User: The target is an ASCH domain-containing protein from Bifidobacterium.

Target sequence: MKTVSLITAKIDSKIWPLIRDGKKHYEVRTRSFHSADFIHYVDSIHGYSLGTFALGASYHLQQDTLNCGDTPRDFAFSLSAITREEFDSIFPPDVTTFFVVRILQQVTELNDIFAEEAEQ

Starting minibinder: QKFPYTPEVVKQDLALAFFEIKQIIRKKPGIDDKKKEEMLSAVKAIKDKADIDMSKEEVISSLRDIVDKYASSLSEEDKAAITEILDNLEKLQ

Here is the predicted structure of the unmutated complex.
């Protein structure tokens, strides 16, 4: 028997097309993905289901003590594929620790189940 | 469904590879901080050039050269881990 772990995330209508169209390959946030197998996106305003994607490896971007090279925030921005304005709007300037995960292929066979769950 | 592997996607994948390599070097026990800083500065120099005008293949080649240059400072496990990151990056399309 196989257990499936899923997270649900709200996404801005301006950013969703980047994921839908394969232009954004990494999800970036301040909390752990807890080794989730899938992410289900819902519209941030109305909550309707947008799509479900398989997730790859997760990474914790933390400030290091050697203070050389790029900061965690620099890496997170480079991975995010969104504009600086959008990134700074989502992550206030005092946020310096990030979690990142590779977004893999969309999984359409699970959308109906997750759409029902989101509507609850 | 498979989407085109565009230059913007390449930049994202390169950014992750640089981060992973930085973490391997950063967390390596038995290397003093001066040597770690030297190695991390070499990796950053490649990243800075990559942000301007290096192809994915040129980045991978330069990072393999770093592994060779600092081979005496890296364990077999660390060299294998970095090499795996570069091999996986090379396969992406």
């Amino acid at each position: 028997m196989k257990t499936v772990s899923l997270i649900t995330a709200k996404i801005d209508s301006k950013i969703w097309p980047l994921i839908r169209d394969g232009k954004k390959h990494y999800e970036v946030r301040t909390r752990s993905f807890h080794s989730a197998d899938f992410i289900h996106y819902v519209d941030s305003i109305h909550g309707y289901s947008l799509g479900t994607f398989a997730l790859g490896a997760s990474y914790h971007l933390q400030q290091d003590t050697l203070n050389c090279g790029d900061t965690p925030r620099d890496f997170a921005f480079s991975l995010s594929a969104i504009t600086r304005e959008e990134f700074d709007s989502i992550f206030p300037p005092d946020v310096t620790t990030f979690f990142v995960v590779r977004i893999l292929q969309q999984v359409t066979e699970l959308n109906d189940i997750f759409a029902e769950e989101a509507e609850q | 469904q498979k989407f085109p592997y565009t230059p913007e996607v390449v930049k994202q994948d390169l950014a992750l590879a640089f981060f992973e390599i930085k973490q391997i070097i950063r967390k390596k026990p038995g290397i003093d901080d001066k040597k770690k800083e030297e190695m991390l500065s070499a990796v950053k120099a490649i990243k800075d050039k990559a942000d301007i005008d290096m192809s994915k293949e040129e980045v991978i080649s330069s990072l393999r050269d770093i592994v060779d240059k600092y081979a005496s400072s890296l364990s077999e496990e660390d060299k294998a881990a970095i090499t795996e990151i570069l091999d996986n990056l090379e396969k992406l399309q």

Expert: None of these binders has been made or tested, so every structure and binding effect is a prediction.

User: The first mutant changes the binder by Q12->Y, D13->A and F18->Y. Q12 hydrogen-bonds to the target backbone at K23 and H25, D13 bonds to target Y26 and R102, and F18 grazes target F75. What happens?

Expert: Computed binding goes down sharply, and no reliable placement emerges. Losing two sets of polar contacts may be responsible.

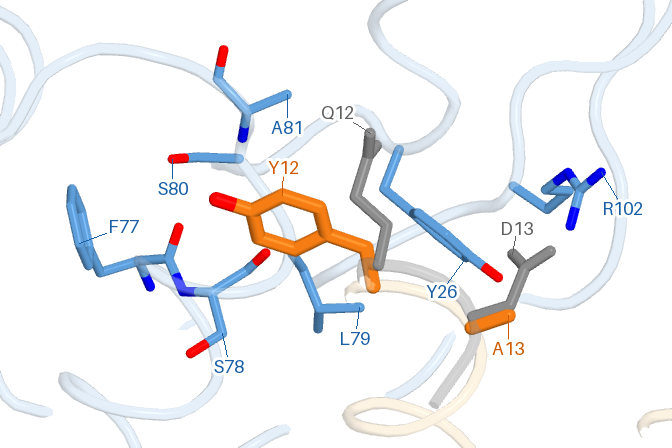
Q12->Y and D13->A overlaid on the baseline pose near target Y26 and R102, with old side chains gray, new ones orange and target residues blue. In every panel, a dashed line is a polar contact in that particular model; the text counts only contacts that most of the models share.

User: What about A15->R, D33->E and L92->H? A15 sits against target S78 and L79, D33 meets target L66, and L92 brushes target R102.

Expert: This mutant is predicted to bind far more weakly, with its position uncertain. Arginine may be too large for the alanine's space.

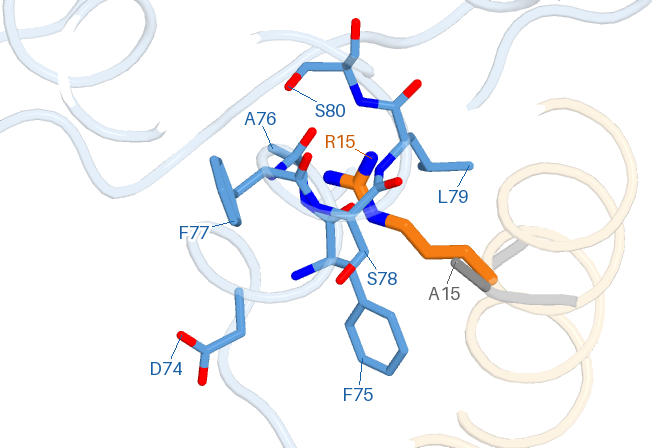
A15->R overlaid on the baseline pose near target S78 and L79.

User: Next are F3->R, D13->Q and L16->A. F3 touches target D21, D13 pairs with target R102, and L16 nestles among target Y26, Y59 and L79.

Expert: The modelled interface deteriorates badly, leaving no trustworthy pose. Alanine probably underfills that hydrophobic patch, and glutamine cannot form a salt bridge.

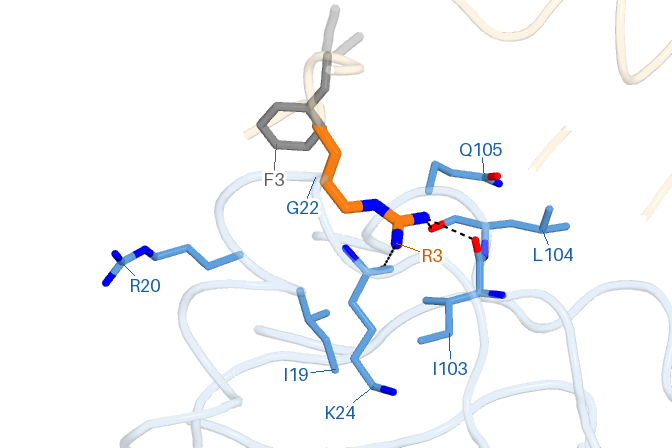
F3->R near target R20 and G22.

User: And Q12->G, F18->W and E37->A? Q12 bonds to the target backbone, F18 skims target F75, and E37 touches target L66.

Expert: Binding is much less likely, by the model, which cannot settle on a placement. Glycine removes side-chain contacts and may loosen the first helix.

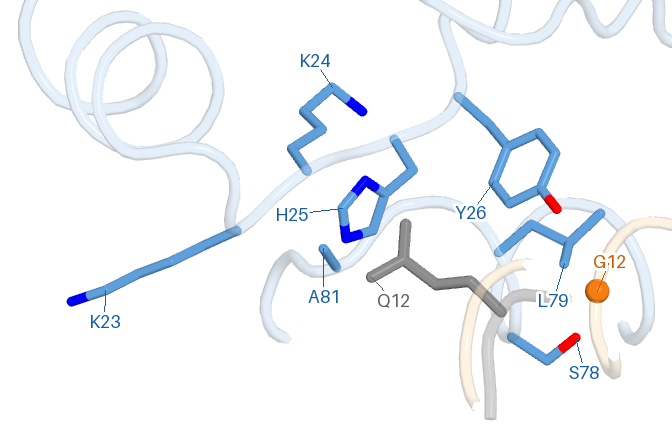
Q12->G near target K23, H25 and Y26.

User: Take A15->R, R26->K and E37->Q. A15 faces target L79, R26 forms a salt bridge with target D64, and both R26 and E37 touch target L66.

Expert: Predicted binding is far weaker, with no dependable pose. The other two changes are mild, so suspicion falls again on crowding by the binder's R15.

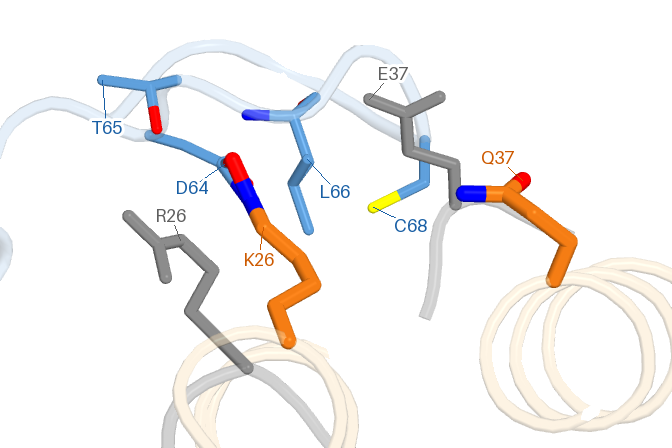
R26->K and E37->Q near target D64 and L66.

User: How do D13->S, F18->R and L40->I fare? D13 bonds to target Y26 and R102, F18 grazes target F75, and L40 rests on target C68.

Expert: Computed binding falls steeply and the docking is unresolved. Serine is short and neutral, probably a poor partner for target R102.

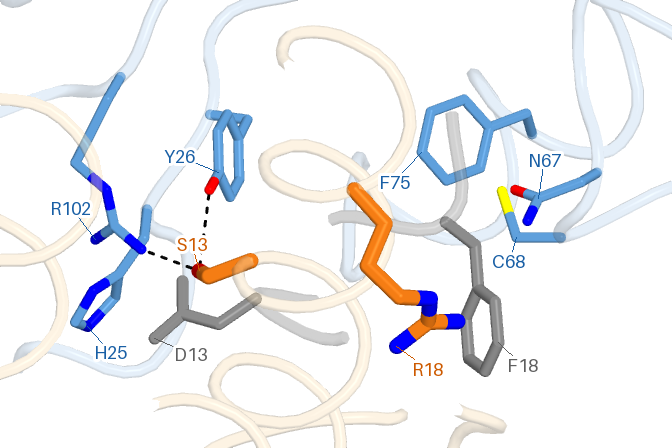
D13->S and F18->R near target Y26, F75 and R102.

User: Consider V9->E, Q12->D and L16->W. V9 touches target K23 and H25, while Q12 and L16 both contact target Y26 and L79.

Expert: The model finds this one far less likely to bind and cannot place it reliably. Tryptophan may overfill the patch, or three acids close together on the helix may repel.

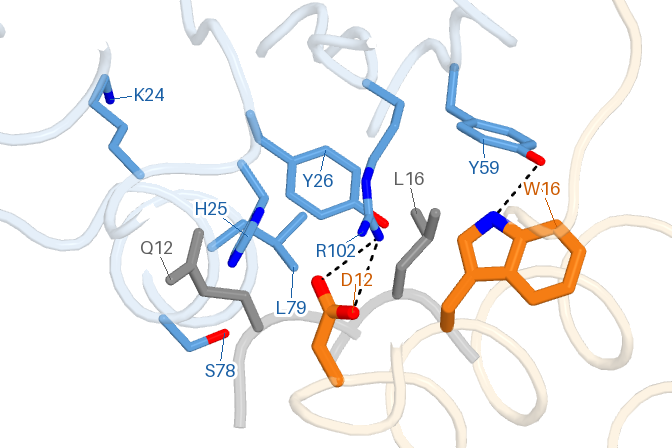
Q12->D and L16->W near target H25, Y26 and Y59.

User: What do D13->Q, E37->Q and L40->P do? The old residues meet target R102, L66 and C68, respectively.

Expert: The modelled interface deteriorates greatly, with no clear pose. Besides the lost charge at binder position 13, proline probably disrupts the second helix.

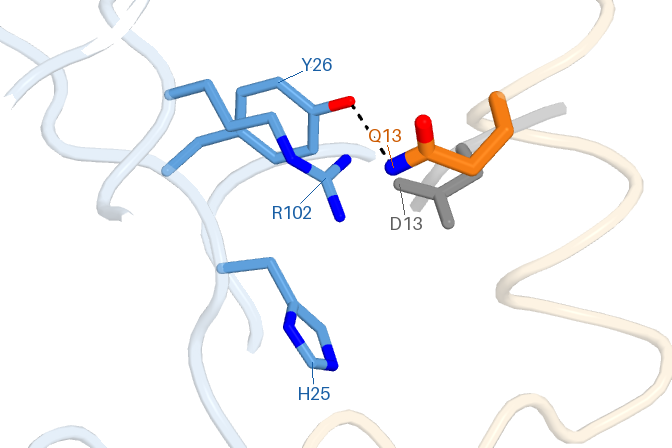
D13->Q near target Y26 and R102.

User: Then F3->T, D13->M and R26->S? F3 touches target D21, and D13 and R26 make salt bridges with target R102 and D64.

Expert: It is predicted to bind much more weakly, in no definite orientation. Removing both salt bridges is a plausible cause.

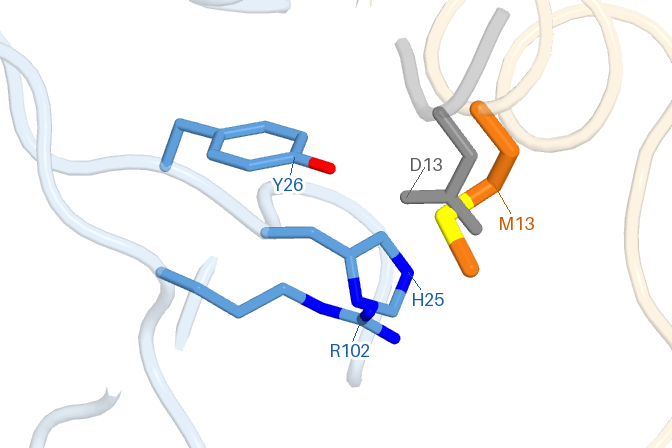
D13->M near target Y26 and R102.

User: Suppose we make F18->W, F19->L and R26->K. F18 brushes target F75, F19 lies against target L61 and F75, and R26 pairs with target D64.

Expert: Computed binding drops a long way, and the placement is unreliable. Leucine may not replace the broad ring contact with target F75.

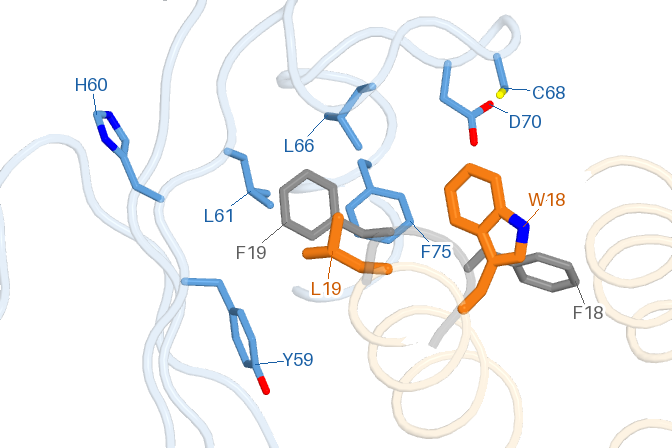
F19->L and F18->W near target L61 and F75.

User: How about P7->E, E8->K and D51->G? None of these residues touches the target consistently.

Expert: By the model, binding becomes far less likely, with no settled pose. The contacts do not explain this, though glycine could destabilize the second helix.

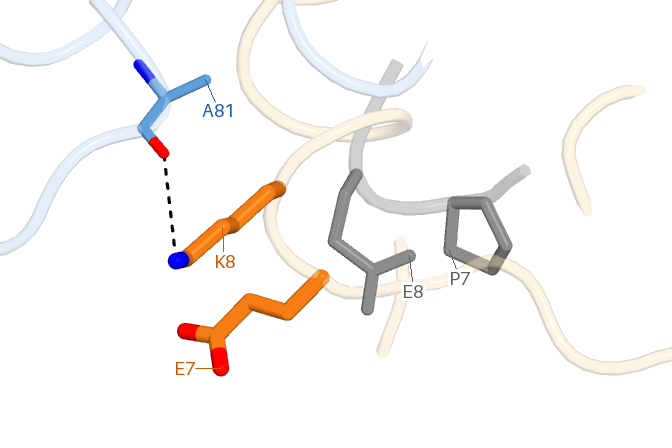
E8->K and P7->E with target A81.

User: Now E20->T, E37->K and L92->R. E20 hydrogen-bonds to target Y59, E37 touches target L66, and L92 grazes target R102.

Expert: Computed binding goes up sharply, and this mutant becomes the baseline. The pose shifts: T20 rests on target Y59 without the hydrogen bond, R92 reaches target L104, and K37 has no steady contact. The binder's A15 and L16 gain contact with target F75, while its Q12 loses its bonds to the target backbone. Threonine may let the helix settle better on the aromatic patch, but no change is isolated.

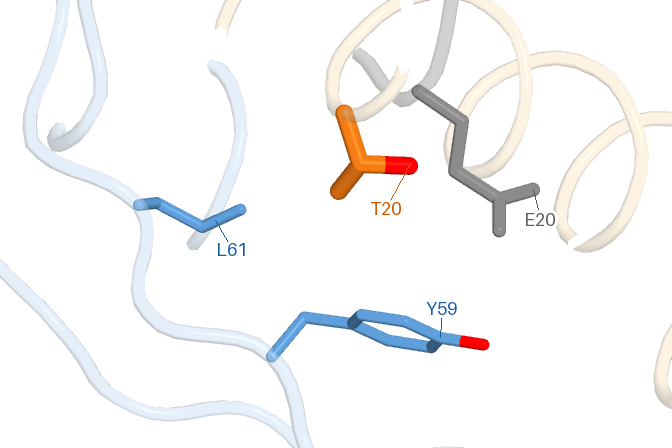
E20->T near target Y59 and L61.

User: From there, what about K11->E, K47->R and I85->A? Neither lysine has a steady contact in this pose, and I85 leans on target Y59.

Expert: The modelled interface deteriorates severely and the pose becomes uncertain. Alanine is probably too short to cover the tyrosine from the fourth helix.

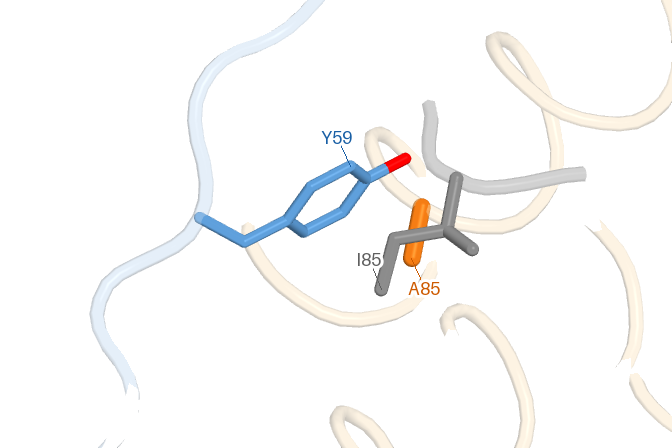
I85->A beside target Y59.

User: And P4->Y, L16->Y and R92->P? P4 has no steady contact, L16 meets target Y26, Y59, F75 and V100, and R92 touches target L104.

Expert: This mutant is predicted to bind far more weakly. In a shifted pose, Y4 skims target D21 and G22, P92 loses contact, and Y16 keeps target Y26 and Y59 but trades F75 and V100 for L79. Despite some new contacts, the binder's Q23 loses its bond to target Q62 and its I85 leaves target Y59. The larger ring may push the helix out of position.

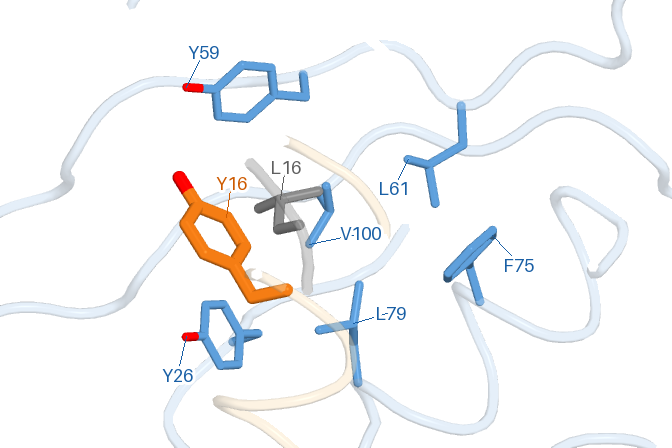
L16->Y among target Y26, Y59, F75 and L79.

User: What follows from D13->Q, A15->H and I85->S? D13 still bonds to target Y26 and R102, A15 touches target F75, and I85 covers target Y59.

Expert: Computed binding plunges, with no credible placement. Losing the salt bridge, crowding target F75 and uncovering target Y59 could all contribute.

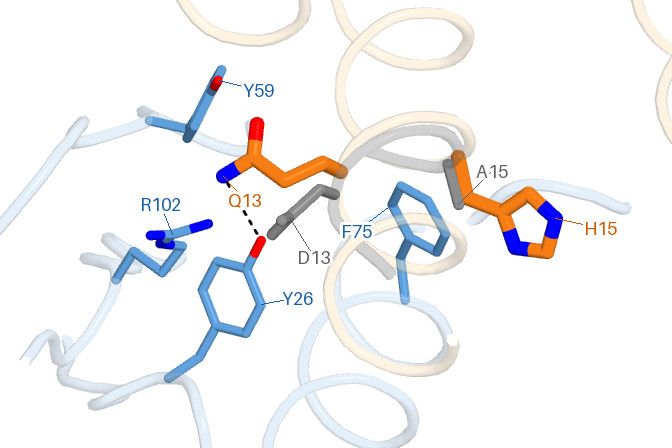
D13->Q and A15->H near target Y26, F75 and R102.

User: Try F3->N, Q12->V and K27->H. F3 touches target G22, Q12 target L79, and K27 target Q62 and Q63.

Expert: The model rates binding as much less likely and leaves the pose unresolved. Asparagine gives up the ring's surface, and histidine may lack lysine's reach.

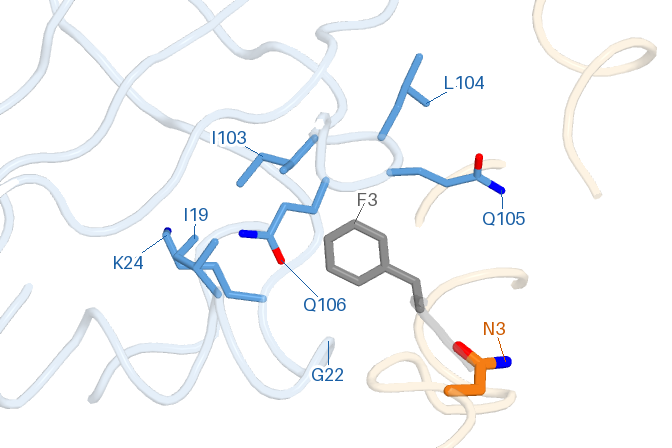
F3->N overlaid on the baseline pose near target I19 and G22.

User: What of L16->G, Q23->N and R92->M? L16 fills the aromatic patch, Q23 bonds to the target backbone at H60, Q62 and Q63, and R92 meets target L104.

Expert: Predicted binding is much weaker, without a reliable pose. Glycine likely leaves a hole, and asparagine may fall short of that backbone.

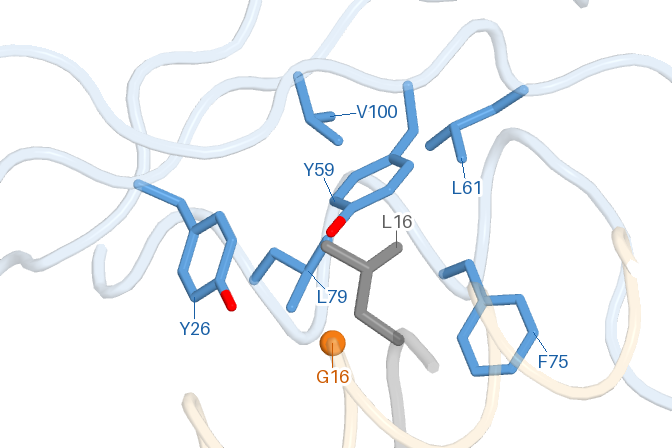
L16->G among target Y26, Y59 and F75.

User: How do V9->A, Q12->D and L16->V compare? V9 touches target H25, Q12 target L79, and L16 target Y26, Y59, F75 and V100.

Expert: The modelled interface improves, making this the baseline. A9 keeps its contact, D12 hydrogen-bonds to target H25 and touches target Y26 and L79, and V16 swaps target V100 for L79. The binder's N88 loses a hydrogen bond to target Y59. Smaller side chains may seat the helix more snugly. Q12->D also appeared in a much weaker mutant with E9 and W16, so its context probably matters.

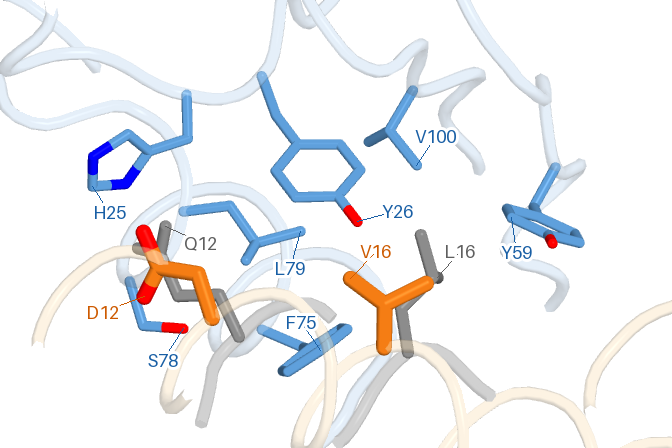
L16->V and Q12->D near target H25, Y26, Y59 and L79.

User: And F3->E, Y5->F and E8->N? F3 now lies against target R20, D21, G22 and F53, Y5 brushes target R102, and E8 grazes target H25.

Expert: Computed binding goes down, so the baseline stays. E3 and F5 make no steady contact, while N8 still skims target H25. Losing the ring at binder position 3 is the likeliest cause.

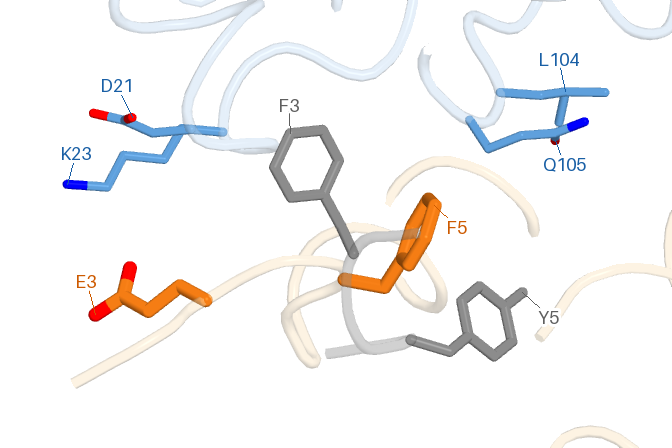
F3->E and Y5->F near target D21 and L104, with the old binder overlaid on the new pose.

User: Which design is best overall, and what does this target want?

Expert: The best carries V9->A, Q12->D, L16->V, E20->T, E37->K and L92->R. It is predicted to bind far more tightly than the start, with a confidently modelled interface.

Final sequence: QKFPYTPEAVKDDLAVAFFTIKQIIRKKPGIDDKKKKEMLSAVKAIKDKADIDMSKEEVISSLRDIVDKYASSLSEEDKAAITEILDNLEKRQ

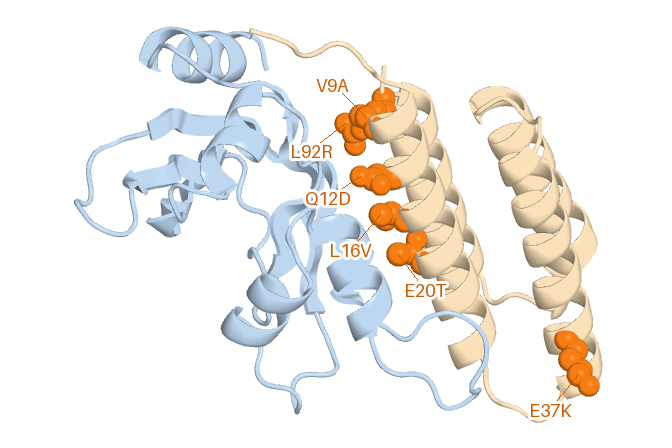
The final complex, with the target pale blue, the binder pale orange and changed side chains as orange spheres.

The predictions favor a binder helix lying across target Y26, Y59, F75 and L79, with a small A15, a medium-sized hydrophobic V16, an aromatic F19 and a compact T20, supported by I85. Around this core, they favor binder D13 pairing with target Y26 and R102, D12 bonding to target H25, and Q23 and K27 reaching target Q62. At the edges, the binder's F3 covers target R20 to G22 and F53, and its R92 touches target L104.

Since the changes come in groups, each preference is an inference. The predictions argue against neutralizing binder D13, enlarging position 15, putting very small or aromatic residues at 16, shrinking I85, replacing F3 with a polar residue, and placing glycine or proline within the helices.